# Working the L7Ae lysine face with a nanobody: mutations from E28 to N103

The target here is ribosomal protein L7Ae from Proteinivoraceae, a member of a family best known for binding kink-turn RNA. The site poses an awkward chemical problem because it mixes charge and grease at close range. K60, R63, K68 and K100 supply positive charge, while E103 and E105 supply negative charge. Between them lie oily or aromatic residues: I56, M66, I67, L99, W102, I106 and L107. A binder has to pair the charges without burying any of them against the wrong neighbor.

Target sequence: MSVSNNNYIASLLGLAQRAGKLSSGTVAVLKAIDKNRAKLVIIANDISDNSIQKIINKCKNKRIPMIKFVEKETLGHYIGKGLRAVISINDQNFATTILKKWEGEIL

The binder is a nanobody, numbered here sequentially along its chain.

Starting design: QVQLVESGGGLVQAGGSLRLSCAASGIEDWILAMAWYRQDPGKQRALVARIITEDAITYDDSVKGRFTISRDNAKNTVHLQMNSLKPEDTAVYYCNARDGVTQEQYWGQGTQVTVSS

Here is the predicted structure of the unmutated complex.
Amino acid sequence: MSVSNNNYIASLLGLAQRAGKLSSGTVAVLKAIDKNRAKLVIIANDISDNSIQKIINKCKNKRIPMIKFVEKETLGHYIGKGLRAVISINDQNFATTILKKWEGEIL
Amino acid sequence: QVQLVESGGGLVQAGGSLRLSCAASGIEDWILAMAWYRQDPGKQRALVARIITEDAITYDDSVKGRFTISRDNAKNTVHLQMNSLKPEDTAVYYCNARDGVTQEQYWGQGTQVTVSS
Repeated sequence: MSVSNNNYIASLLGLAQRAGKLSSGTVAVLKAIDKNRAKLVIIANDISDNSIQKIINKCKNKRIPMIKFVEKETLGHYIGKGLRAVISINDQNFATTILKKWEGEIL
Repeated sequence: QVQLVESGGGLVQAGGSLRLSCAASGIEDWILAMAWYRQDPGKQRALVARIITEDAITYDDSVKGRFTISRDNAKNTVHLQMNSLKPEDTAVYYCNARDGVTQEQYWGQGTQVTVSS
């Protein structure tokens, strides 16, 4: 992923957090999924499969997009928190913008 | 085992239309994204269009307004409607799918599109 795309996504995550449109941590993300608030789930690259399988299954069933992005320390830093293995974006506009920028990492 | 099967390629005159289709099977996780790439001789594959959701679609600038990507999630099928075709669109077109859990990419064998002037 280019430095400018990473910085741009970091900005969007910070904005989503300040706007109250982001849940972080396993329990909060599961709740956001169950309440149909989650529009995108972001998983840290260094998460263990055991801690995330329930979220994966729920995203699959509800067809919520899920991506891997940066390490836990970096992900938490972007939203002003400690280590965060998983977050959800609970706003469609933020989710769509992040998804389009994230695709640049795989190109 | 994972298989992506493309169809719909062929020979068409400039200004014509083709519809490419690709069906994915054997992917046990959900498919995060499906895409079409093209490859010219001696070059790397280049993205033509990608769809994650109906609200998250990307097109190469050269095909915007002429090509439309769509996805049938029930059948794990992606389509590329190619209108107003130009000789420059001649290439082998490859279907691509990205696993939503592992992020692994899978590729079809390709279908030839030839646009005559």

In the starting model, W30 in CDR1 lay against K60 and M66, while R50 in CDR2 formed a salt bridge with E103. I52 and A56, also in CDR2, covered L99. In CDR3, V101 met I56. All the structures, and every verdict on whether binding got better or worse, are computed predictions that no experiment has checked.

## Trial 1: T58S and R98E

T58, in CDR2, had no lasting contact with the target. R98, in CDR3, lay against the target's I106. T58S trims a methyl group, and R98E reverses a charge.

Binding was predicted to hold steady with T58S and R98E together, so the starting design stayed the current lead. Neither S58 nor E98 had a lasting contact in the new model, and the binder sat in a different pose. The contacts don't explain why losing the I106 contact cost nothing.

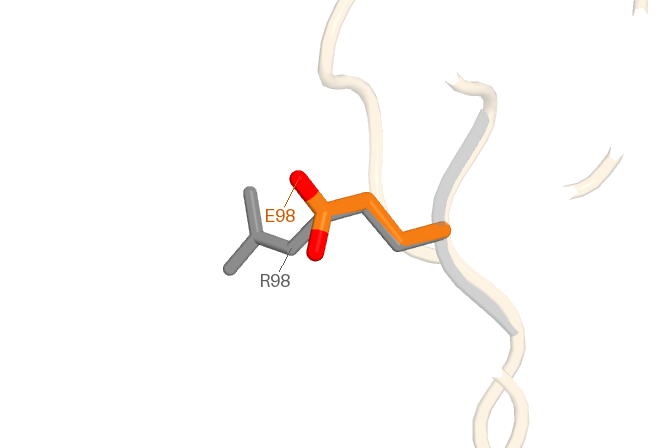
Close-up of R98E, with the old binder laid onto the new pose: the old side chain is gray and the new one orange, and no target residue (these would be blue) is close enough to be drawn. Only one of the repeated predictions is pictured each time, with dashes for its possible hydrogen bonds; a bond that most other predictions lack is treated as absent in the text.

## Trial 2: R50E

R50 in CDR2 formed a salt bridge with the target's E103. R50E puts a negative charge in its place.

When R50E was introduced, the complex was predicted to be much weaker, and the mutation was dropped. The model gave no trustworthy placement for E50, so there are no new contacts to read. The likely reason is like charges: a glutamate facing E103 should repel it.

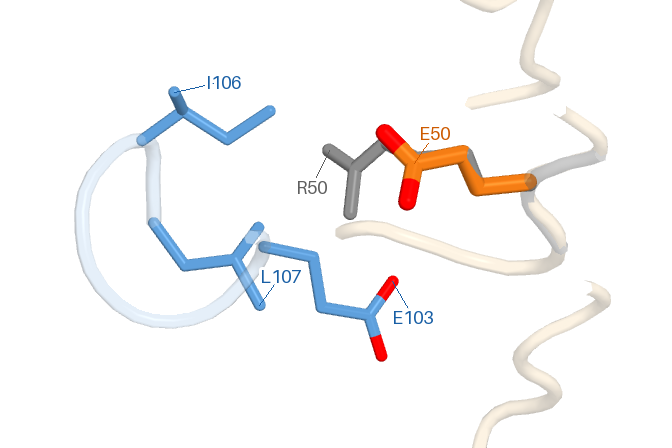
Close-up of R50E, with the variant laid onto the earlier design's pose, near target residues E103, I106 and L107.

## Trial 3: G100R

G100 sits in CDR3 and made only slight contact with the target's M66. G100R adds a long, positively charged side chain there.

I'd call G100R a predicted loser for binding the target, and the starting design remained the current lead. R100 could not be placed reliably. A long charged side chain is probably a poor match for the oily surface of M66.

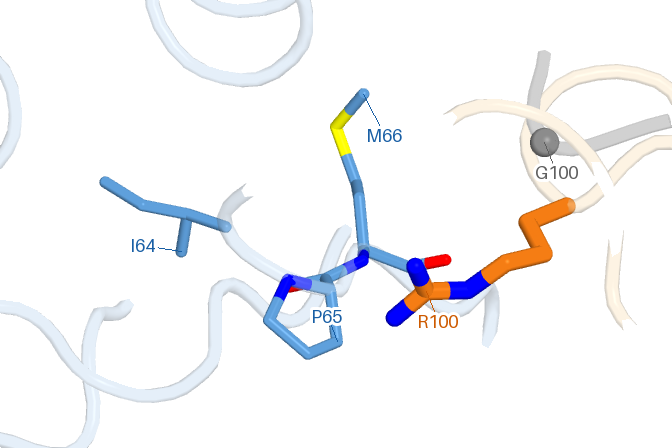
Close-up of G100R, with the variant laid onto the earlier design's pose, near target residues I64, P65 and M66.

## Trial 4: E28D and G100T

E28, in CDR1, made a hydrogen bond to K60 through its backbone. G100 still had only its slight contact with M66. E28D keeps the charge on a shorter side chain, and G100T adds a small side chain with a hydroxyl.

Grafting E28D and G100T onto the current lead was predicted to improve its grip on the target, and the pair became the new lead. D28 now formed a salt bridge with K60. The T100 side chain hydrogen-bonded to the backbone of M66 and touched I67 and W102, while its backbone paired with that of K68. W30 gained C59, and V101 moved from I56 to M66, but L32 lost P65 and W102. Threonine probably suits this spot by being both small and able to hydrogen-bond, though the trial can't divide the credit between the two mutations.

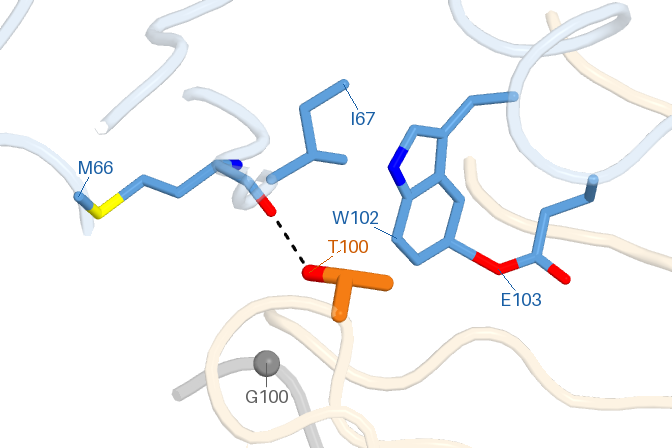
Close-up of G100T, with the old binder laid onto the new pose, near target residues M66, I67, W102 and E103.

## Trial 5: Q103N

Q103, in CDR3, only grazed the target's N45 and K68. Q103N keeps the amide but shortens the side chain.

Q103N: binding was predicted to improve over the current lead, and the mutation was carried forward. N103 lay against G104 and E105, and its side chain hydrogen-bonded to the backbone of E105. The shorter amide seems a better fit for this polar stretch, and since it was changed alone, the gain belongs to it.

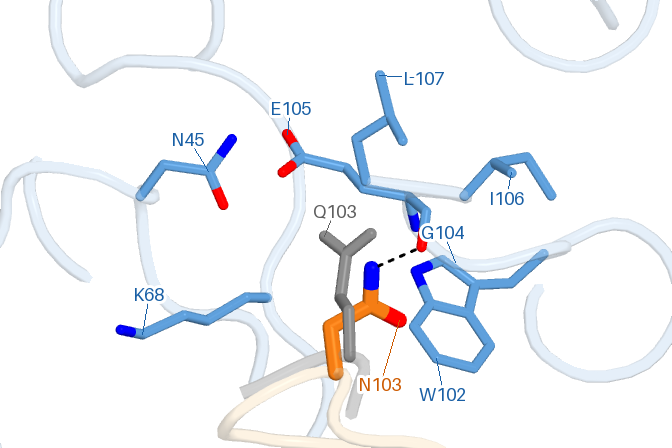
Close-up of Q103N, near target residues N45, K68, W102, G104, E105, I106 and L107.

## Trial 6: R50G

In the current lead, the R50 side chain hydrogen-bonded to the backbone of the target's W102. R50G removes that side chain altogether.

R50G: binding was predicted to deteriorate versus the current lead, which stayed as it was. G50 merely brushed E103. Nearby residues picked up contacts, with L47 reaching L107 and both I52 and T58 reaching E103, but W30 lost I56. Glycine has no side chain to replace arginine's charge or hydrogen bond, and the new neighbors apparently didn't make up for it.

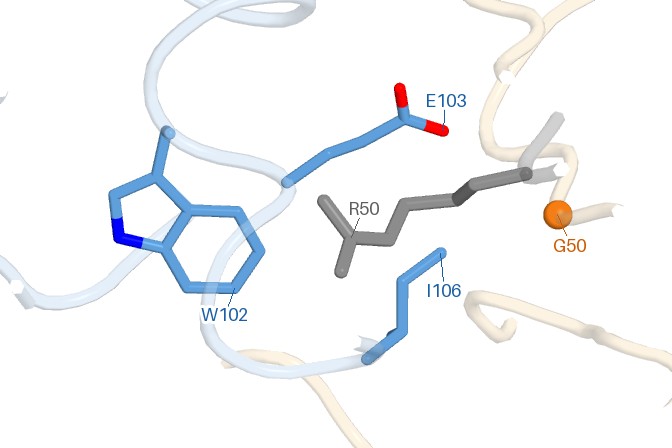
Close-up of R50G, near target residues W102, E103 and I106.

## Trial 7: D55V and T58P

D55 and T58 are both in CDR2. D55 made light contact with the target's T96 and K100, and T58 with K100. D55V swaps a charge for an oily side chain, and T58P brings in a rigid proline.

With D55V and T58P in place, the complex was predicted to be weaker, and neither was kept. V55 did cover T96 and L99, E54 formed a salt bridge with R63, and I57 reached L99 and K100. A56 lost L99, while P58 still only grazed K100. One possible cost is the loss of a negative charge near K100, but the contact list alone doesn't account for the result.

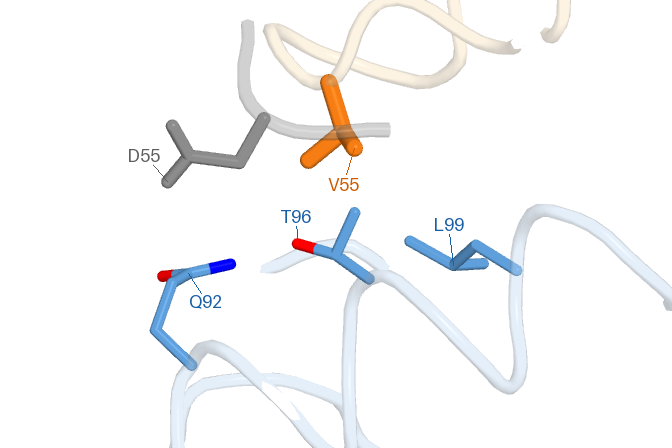
Close-up of D55V, with the old binder laid onto the new pose, near target residues Q92, T96 and L99.

## Trial 8: A56Q

A56, in CDR2, lay against the target's L99. A56Q puts a longer, polar side chain there.

Binding with A56Q was predicted to worsen, so alanine stayed. Q56 touched L99 and K100 and hydrogen-bonded to E103, while R50 reached L107 and I52 reached E103. In CDR3, however, T100 lost I67 and its backbone pairing with K68. The bulkier side chain may have shifted the binder enough to disturb those contacts.

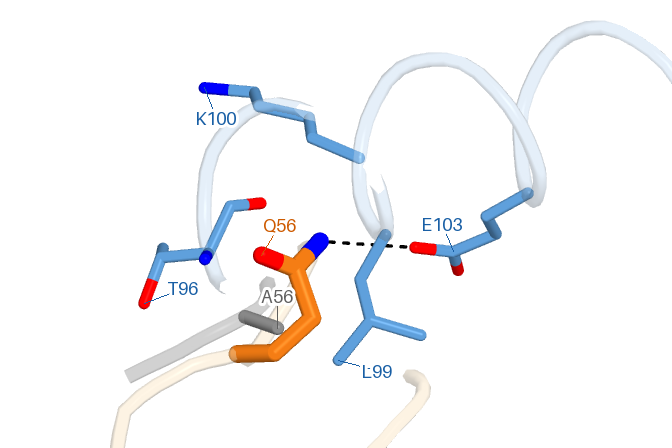
Close-up of A56Q, near target residues T96, L99, K100 and E103.

## Trial 9: I52P

I52, in CDR2, covered the target's L99 with its oily side chain. I52P replaces it with proline, which is also nonpolar but rigid.

Grafting I52P onto the current lead was predicted to loosen its grip on the target badly, and it was rejected. P52 had no reliable placement. Proline restricts the backbone and lacks isoleucine's flexible reach, so it is probably a poor stand-in against L99.

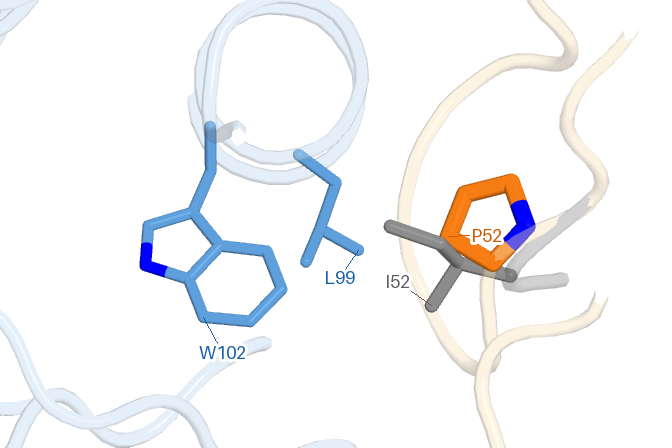
Close-up of I52P, with the variant laid onto the earlier design's pose, near target residues L99 and W102.

## Trial 10: I31R and R98V

I31, in CDR1, had no lasting contact with the target. R98, in CDR3, lay against W102, and its side chain hydrogen-bonded to the backbone of E105. I31R adds a positive charge in one loop, and R98V removes one from another.

I'd call I31R and R98V together a predicted winner for binding the target, and the pair joined the current lead. The contacts don't show why: R31 only skimmed I56, V98 only skimmed W102, and the hydrogen bond to E105 was gone. Nor can the trial say which mutation helped.

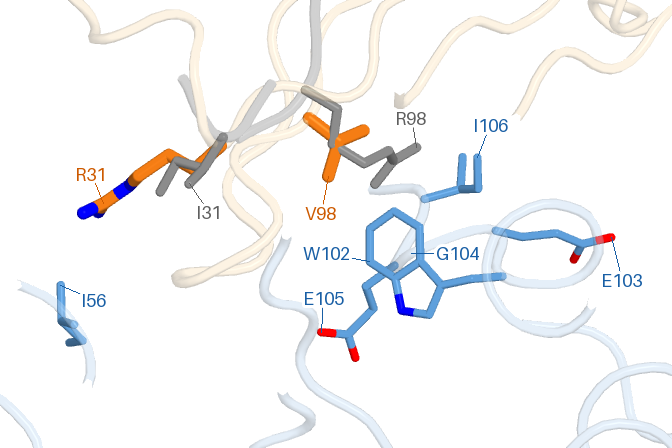
Close-up of I31R and R98V, near target residues I56, W102, E103, G104, E105 and I106.

## Trial 11: D29F and W30E

Both residues are in CDR1. D29 formed a salt bridge with the target's R63, and W30 covered I56, C59, K60 and M66. D29F swaps a charge for an aromatic ring, and W30E does the reverse.

D29F and W30E: binding was predicted to deteriorate versus the current lead, and both were dropped. F29 found no lasting contact. E30 took over the salt bridge with R63, and the V101 backbone hydrogen-bonded to K68. One charge pair was kept, but tryptophan's broad surface was lost, which is probably the larger cost.

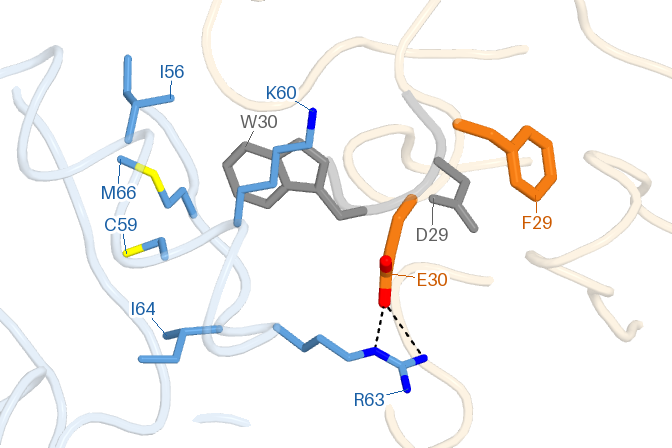
Close-up of D29F and W30E, near target residues I56, C59, K60, R63, I64 and M66.

## Trial 12: D28G and D55G

D28, in CDR1, held its salt bridge with the target's K60. D55, in CDR2, lightly touched T96 and K100. D28G and D55G strip away both acidic side chains.

When D28G and D55G were introduced, the complex was predicted to be far weaker, and the current lead stood. Neither glycine could be placed with confidence. Losing two negative charges beside lysines is a plausible cause, but the trial can't separate them.

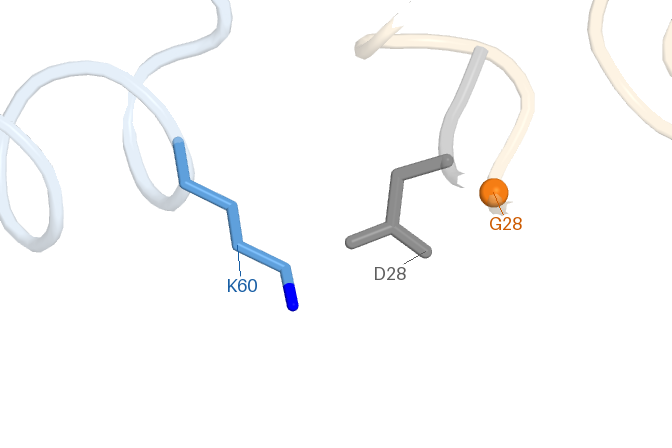
Close-up of D28G, with the variant laid onto the earlier design's pose, near target residue K60.

## Trial 13: R50N and A56D

R50 now had only light contact with the target's W102 and E103, and A56 still lay on L99. R50N shortens the side chain and removes its charge, while A56D sets a charge at the L99 contact.

Binding with R50N and A56D was predicted to worsen sharply, and neither was kept. The model placed neither residue reliably. Asparagine can't offer E103 a positive charge, and aspartate is a poor partner for oily L99, so either could have contributed.

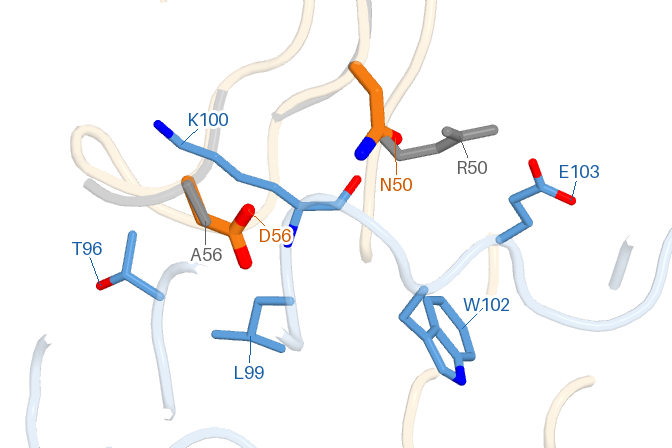
Close-up of R50N and A56D, with the variant laid onto the earlier design's pose, near target residues T96, L99, K100, W102 and E103.

## Trial 14: I52E and T100M

I52 covered the target's L99. The T100 side chain hydrogen-bonded to the backbone of M66 and touched I67 and W102, and its backbone paired with K68. I52E brings in a charge, and T100M trades a hydroxyl for a longer, oily side chain.

Grafting I52E and T100M onto the current lead was predicted to loosen its grip on the target severely, so both were discarded. No dependable placement emerged for either. A charge against L99 and the loss of threonine's hydroxyl are both likely penalties, in unknown proportion.

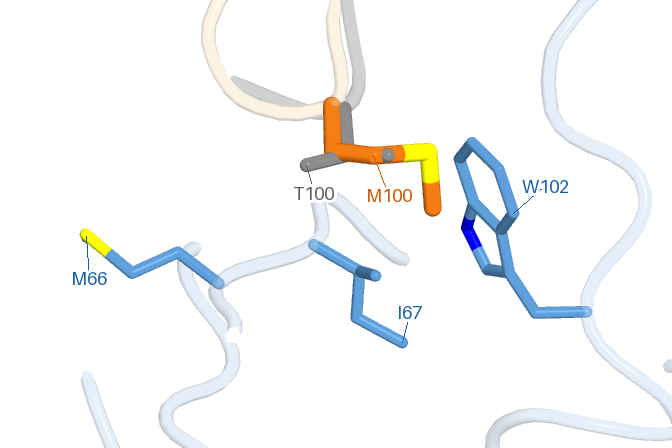
Close-up of T100M, with the variant laid onto the earlier design's pose, near target residues M66, I67 and W102.

## Trial 15: D28Y and N103Y

D28 formed its salt bridge with the target's K60, and N103 lay against K68 and E105. D28Y and N103Y each introduce a large aromatic side chain with a hydroxyl.

I'd call D28Y and N103Y together neutral for binding the target, as predicted, and the current lead was left unchanged. Y28 had no lasting contact. Y103 covered K68, W102 and I106, and its side chain hydrogen-bonded to the backbone of K68. R50 formed a salt bridge with E103 and touched L107, but D29 lost R63 and T58 lost its hydrogen bond to the backbone of K100. The gains and losses may simply have offset each other.

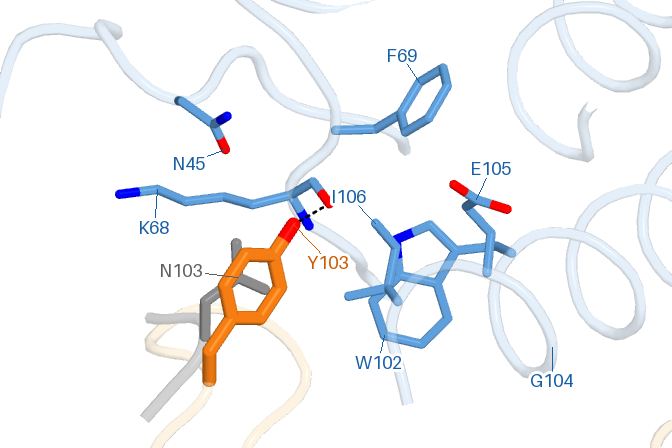
Close-up of N103Y, near target residues N45, K68, F69, W102, G104, E105 and I106.

## Trial 16: D55G and I57P

D55 lightly touched the target's T96 and K100, and I57, also in CDR2, lightly touched K100. D55G removes a charged side chain, and I57P stiffens the loop.

D55G and I57P: binding was predicted to deteriorate heavily versus the current lead, which was retained. Neither new residue had a trustworthy position. The loss of charge near K100 and the change in loop flexibility are both candidates.

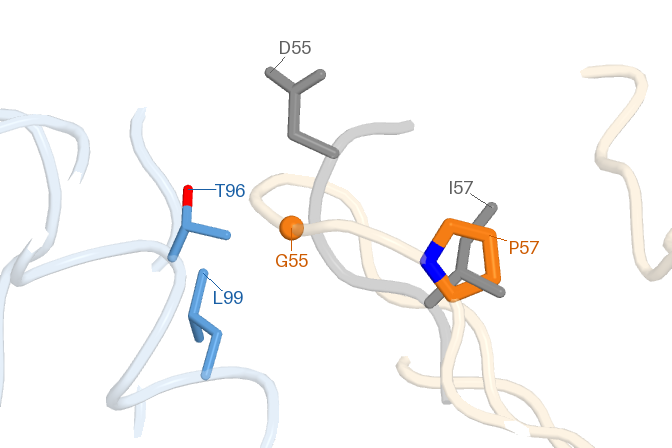
Close-up of D55G and I57P, with the variant laid onto the earlier design's pose, near target residues T96 and L99.

## Trial 17: D29L and T100G

D29 formed a salt bridge with the target's R63. T100 had its side-chain hydrogen bond to the backbone of M66, its contacts with I67 and W102, and its backbone pairing with K68. D29L removes a charge, and T100G removes a side chain.

With D29L and T100G, the complex was predicted to be weaker, and both were turned down. L29 found no lasting contact, and G100 kept only the backbone pairing with K68. R50 formed a salt bridge with E103, and T58 exchanged the backbone of K100 for a hydrogen bond to E103. The lost charge pair and side-chain contacts probably outweighed those gains.

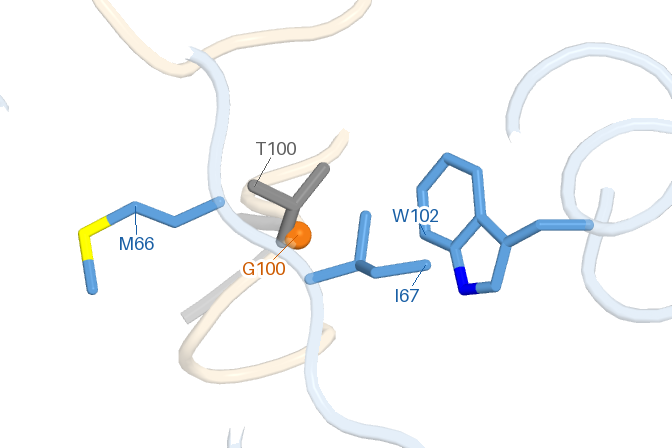
Close-up of T100G, near target residues M66, I67 and W102.

## Trial 18: R31W and V98N

R31 only grazed the target's I56, and V98 only grazed W102. R31W adds a large aromatic ring beside W30, and V98N makes position 98 polar.

Binding with R31W and V98N was predicted to worsen greatly, and the current lead held its place. W31 covered I56 and K60, and N98 lightly touched W102, G104 and E105. W30, however, gave up I56 and M66 for R63, and D29 lost its salt bridge with R63. The second bulky ring may have displaced W30.

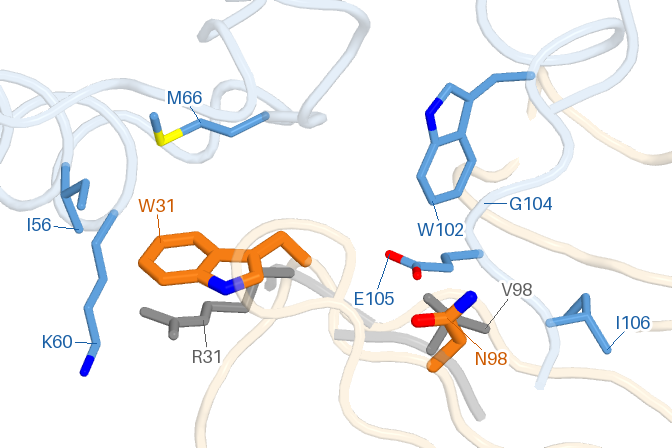
Close-up of R31W and V98N, near target residues I56, K60, M66, W102, G104, E105 and I106.

## Trial 19: V98F and T100Y

V98 still only skimmed the target's W102, and T100 kept its contacts with M66, I67, W102 and K68. V98F and T100Y put two large aromatic side chains into CDR3.

Grafting V98F and T100Y onto the current lead was predicted to loosen its grip on the target dramatically, and neither was adopted. F98 covered W102 and I106, while Y100 covered P65, M66, I67 and W102. R50 also formed a salt bridge with E103. Against that, position 100 lost both its hydrogen bond to M66 and its backbone pairing with K68, and T58 lost K100. Two large rings were probably too bulky for this part of the interface.

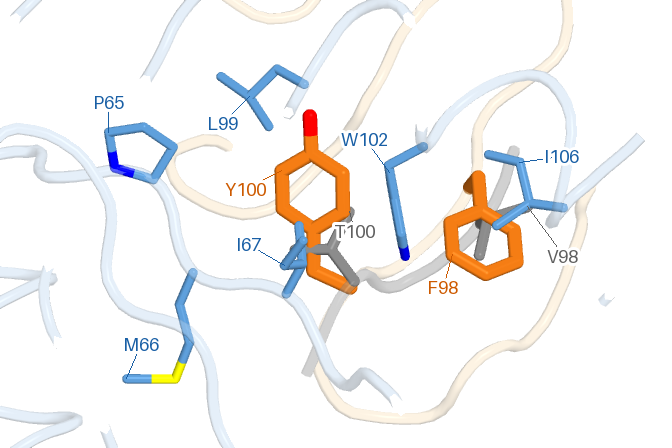
Close-up of V98F and T100Y, near target residues P65, M66, I67, L99, W102 and I106.

## The best design

The best design overall was the lead set in trial 10, which carries E28D, I31R, R98V, G100T and Q103N. It was predicted to bind far better than the starting design, with moderate confidence in the modelled interface.

Best design: QVQLVESGGGLVQAGGSLRLSCAASGIDDWRLAMAWYRQDPGKQRALVARIITEDAITYDDSVKGRFTISRDNAKNTVHLQMNSLKPEDTAVYYCNAVDTVTNEQYWGQGTQVTVSS

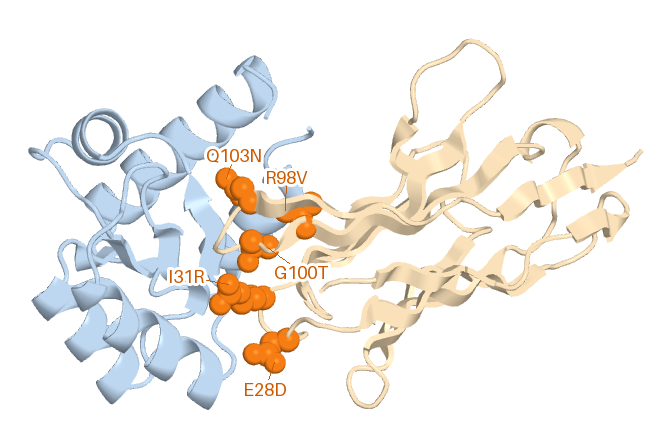
The whole final complex, with the target in pale blue, the binder in pale orange, and the side chains that differ from the start shown as orange spheres.

## What this target wants from a binder

In CDR1, the predictions favor acidic side chains facing the target's basic patch, with D28 toward K60 and D29 toward R63. The case for D28 is softer, because D28Y was neutral alongside N103Y. Between the basic residues, W30 spreads over I56, C59, K60 and M66. Replacing it with glutamate was unfavorable, though only tested together with D29F.

In CDR2, position 50 wants arginine near E103: glutamate and glycine each failed alone, and asparagine failed alongside A56D. Position 52 wants isoleucine against L99, since proline failed alone and glutamate failed in a pair. Position 56 wants something small, as glutamine hurt by itself. D55 looks worth keeping near K100, but every change there came with a partner.

In CDR3, position 100 favors threonine, which is small and can hydrogen-bond. Arginine was worse than glycine there, and methionine, glycine and tyrosine all appeared in losing pairs. Position 103 favors asparagine near E105, although tyrosine may be tolerated. The benefit of R31 and V98 remains unexplained, so they are better kept than generalized.

What the predictions advise against is negative charge facing E103, charge or extra bulk against L99, and large side chains crowded into CDR3 at position 100. New contacts alone are not a safe guide either, since several losing variants gained them while giving up the charge pairs and backbone hydrogen bonds that held the lead in place.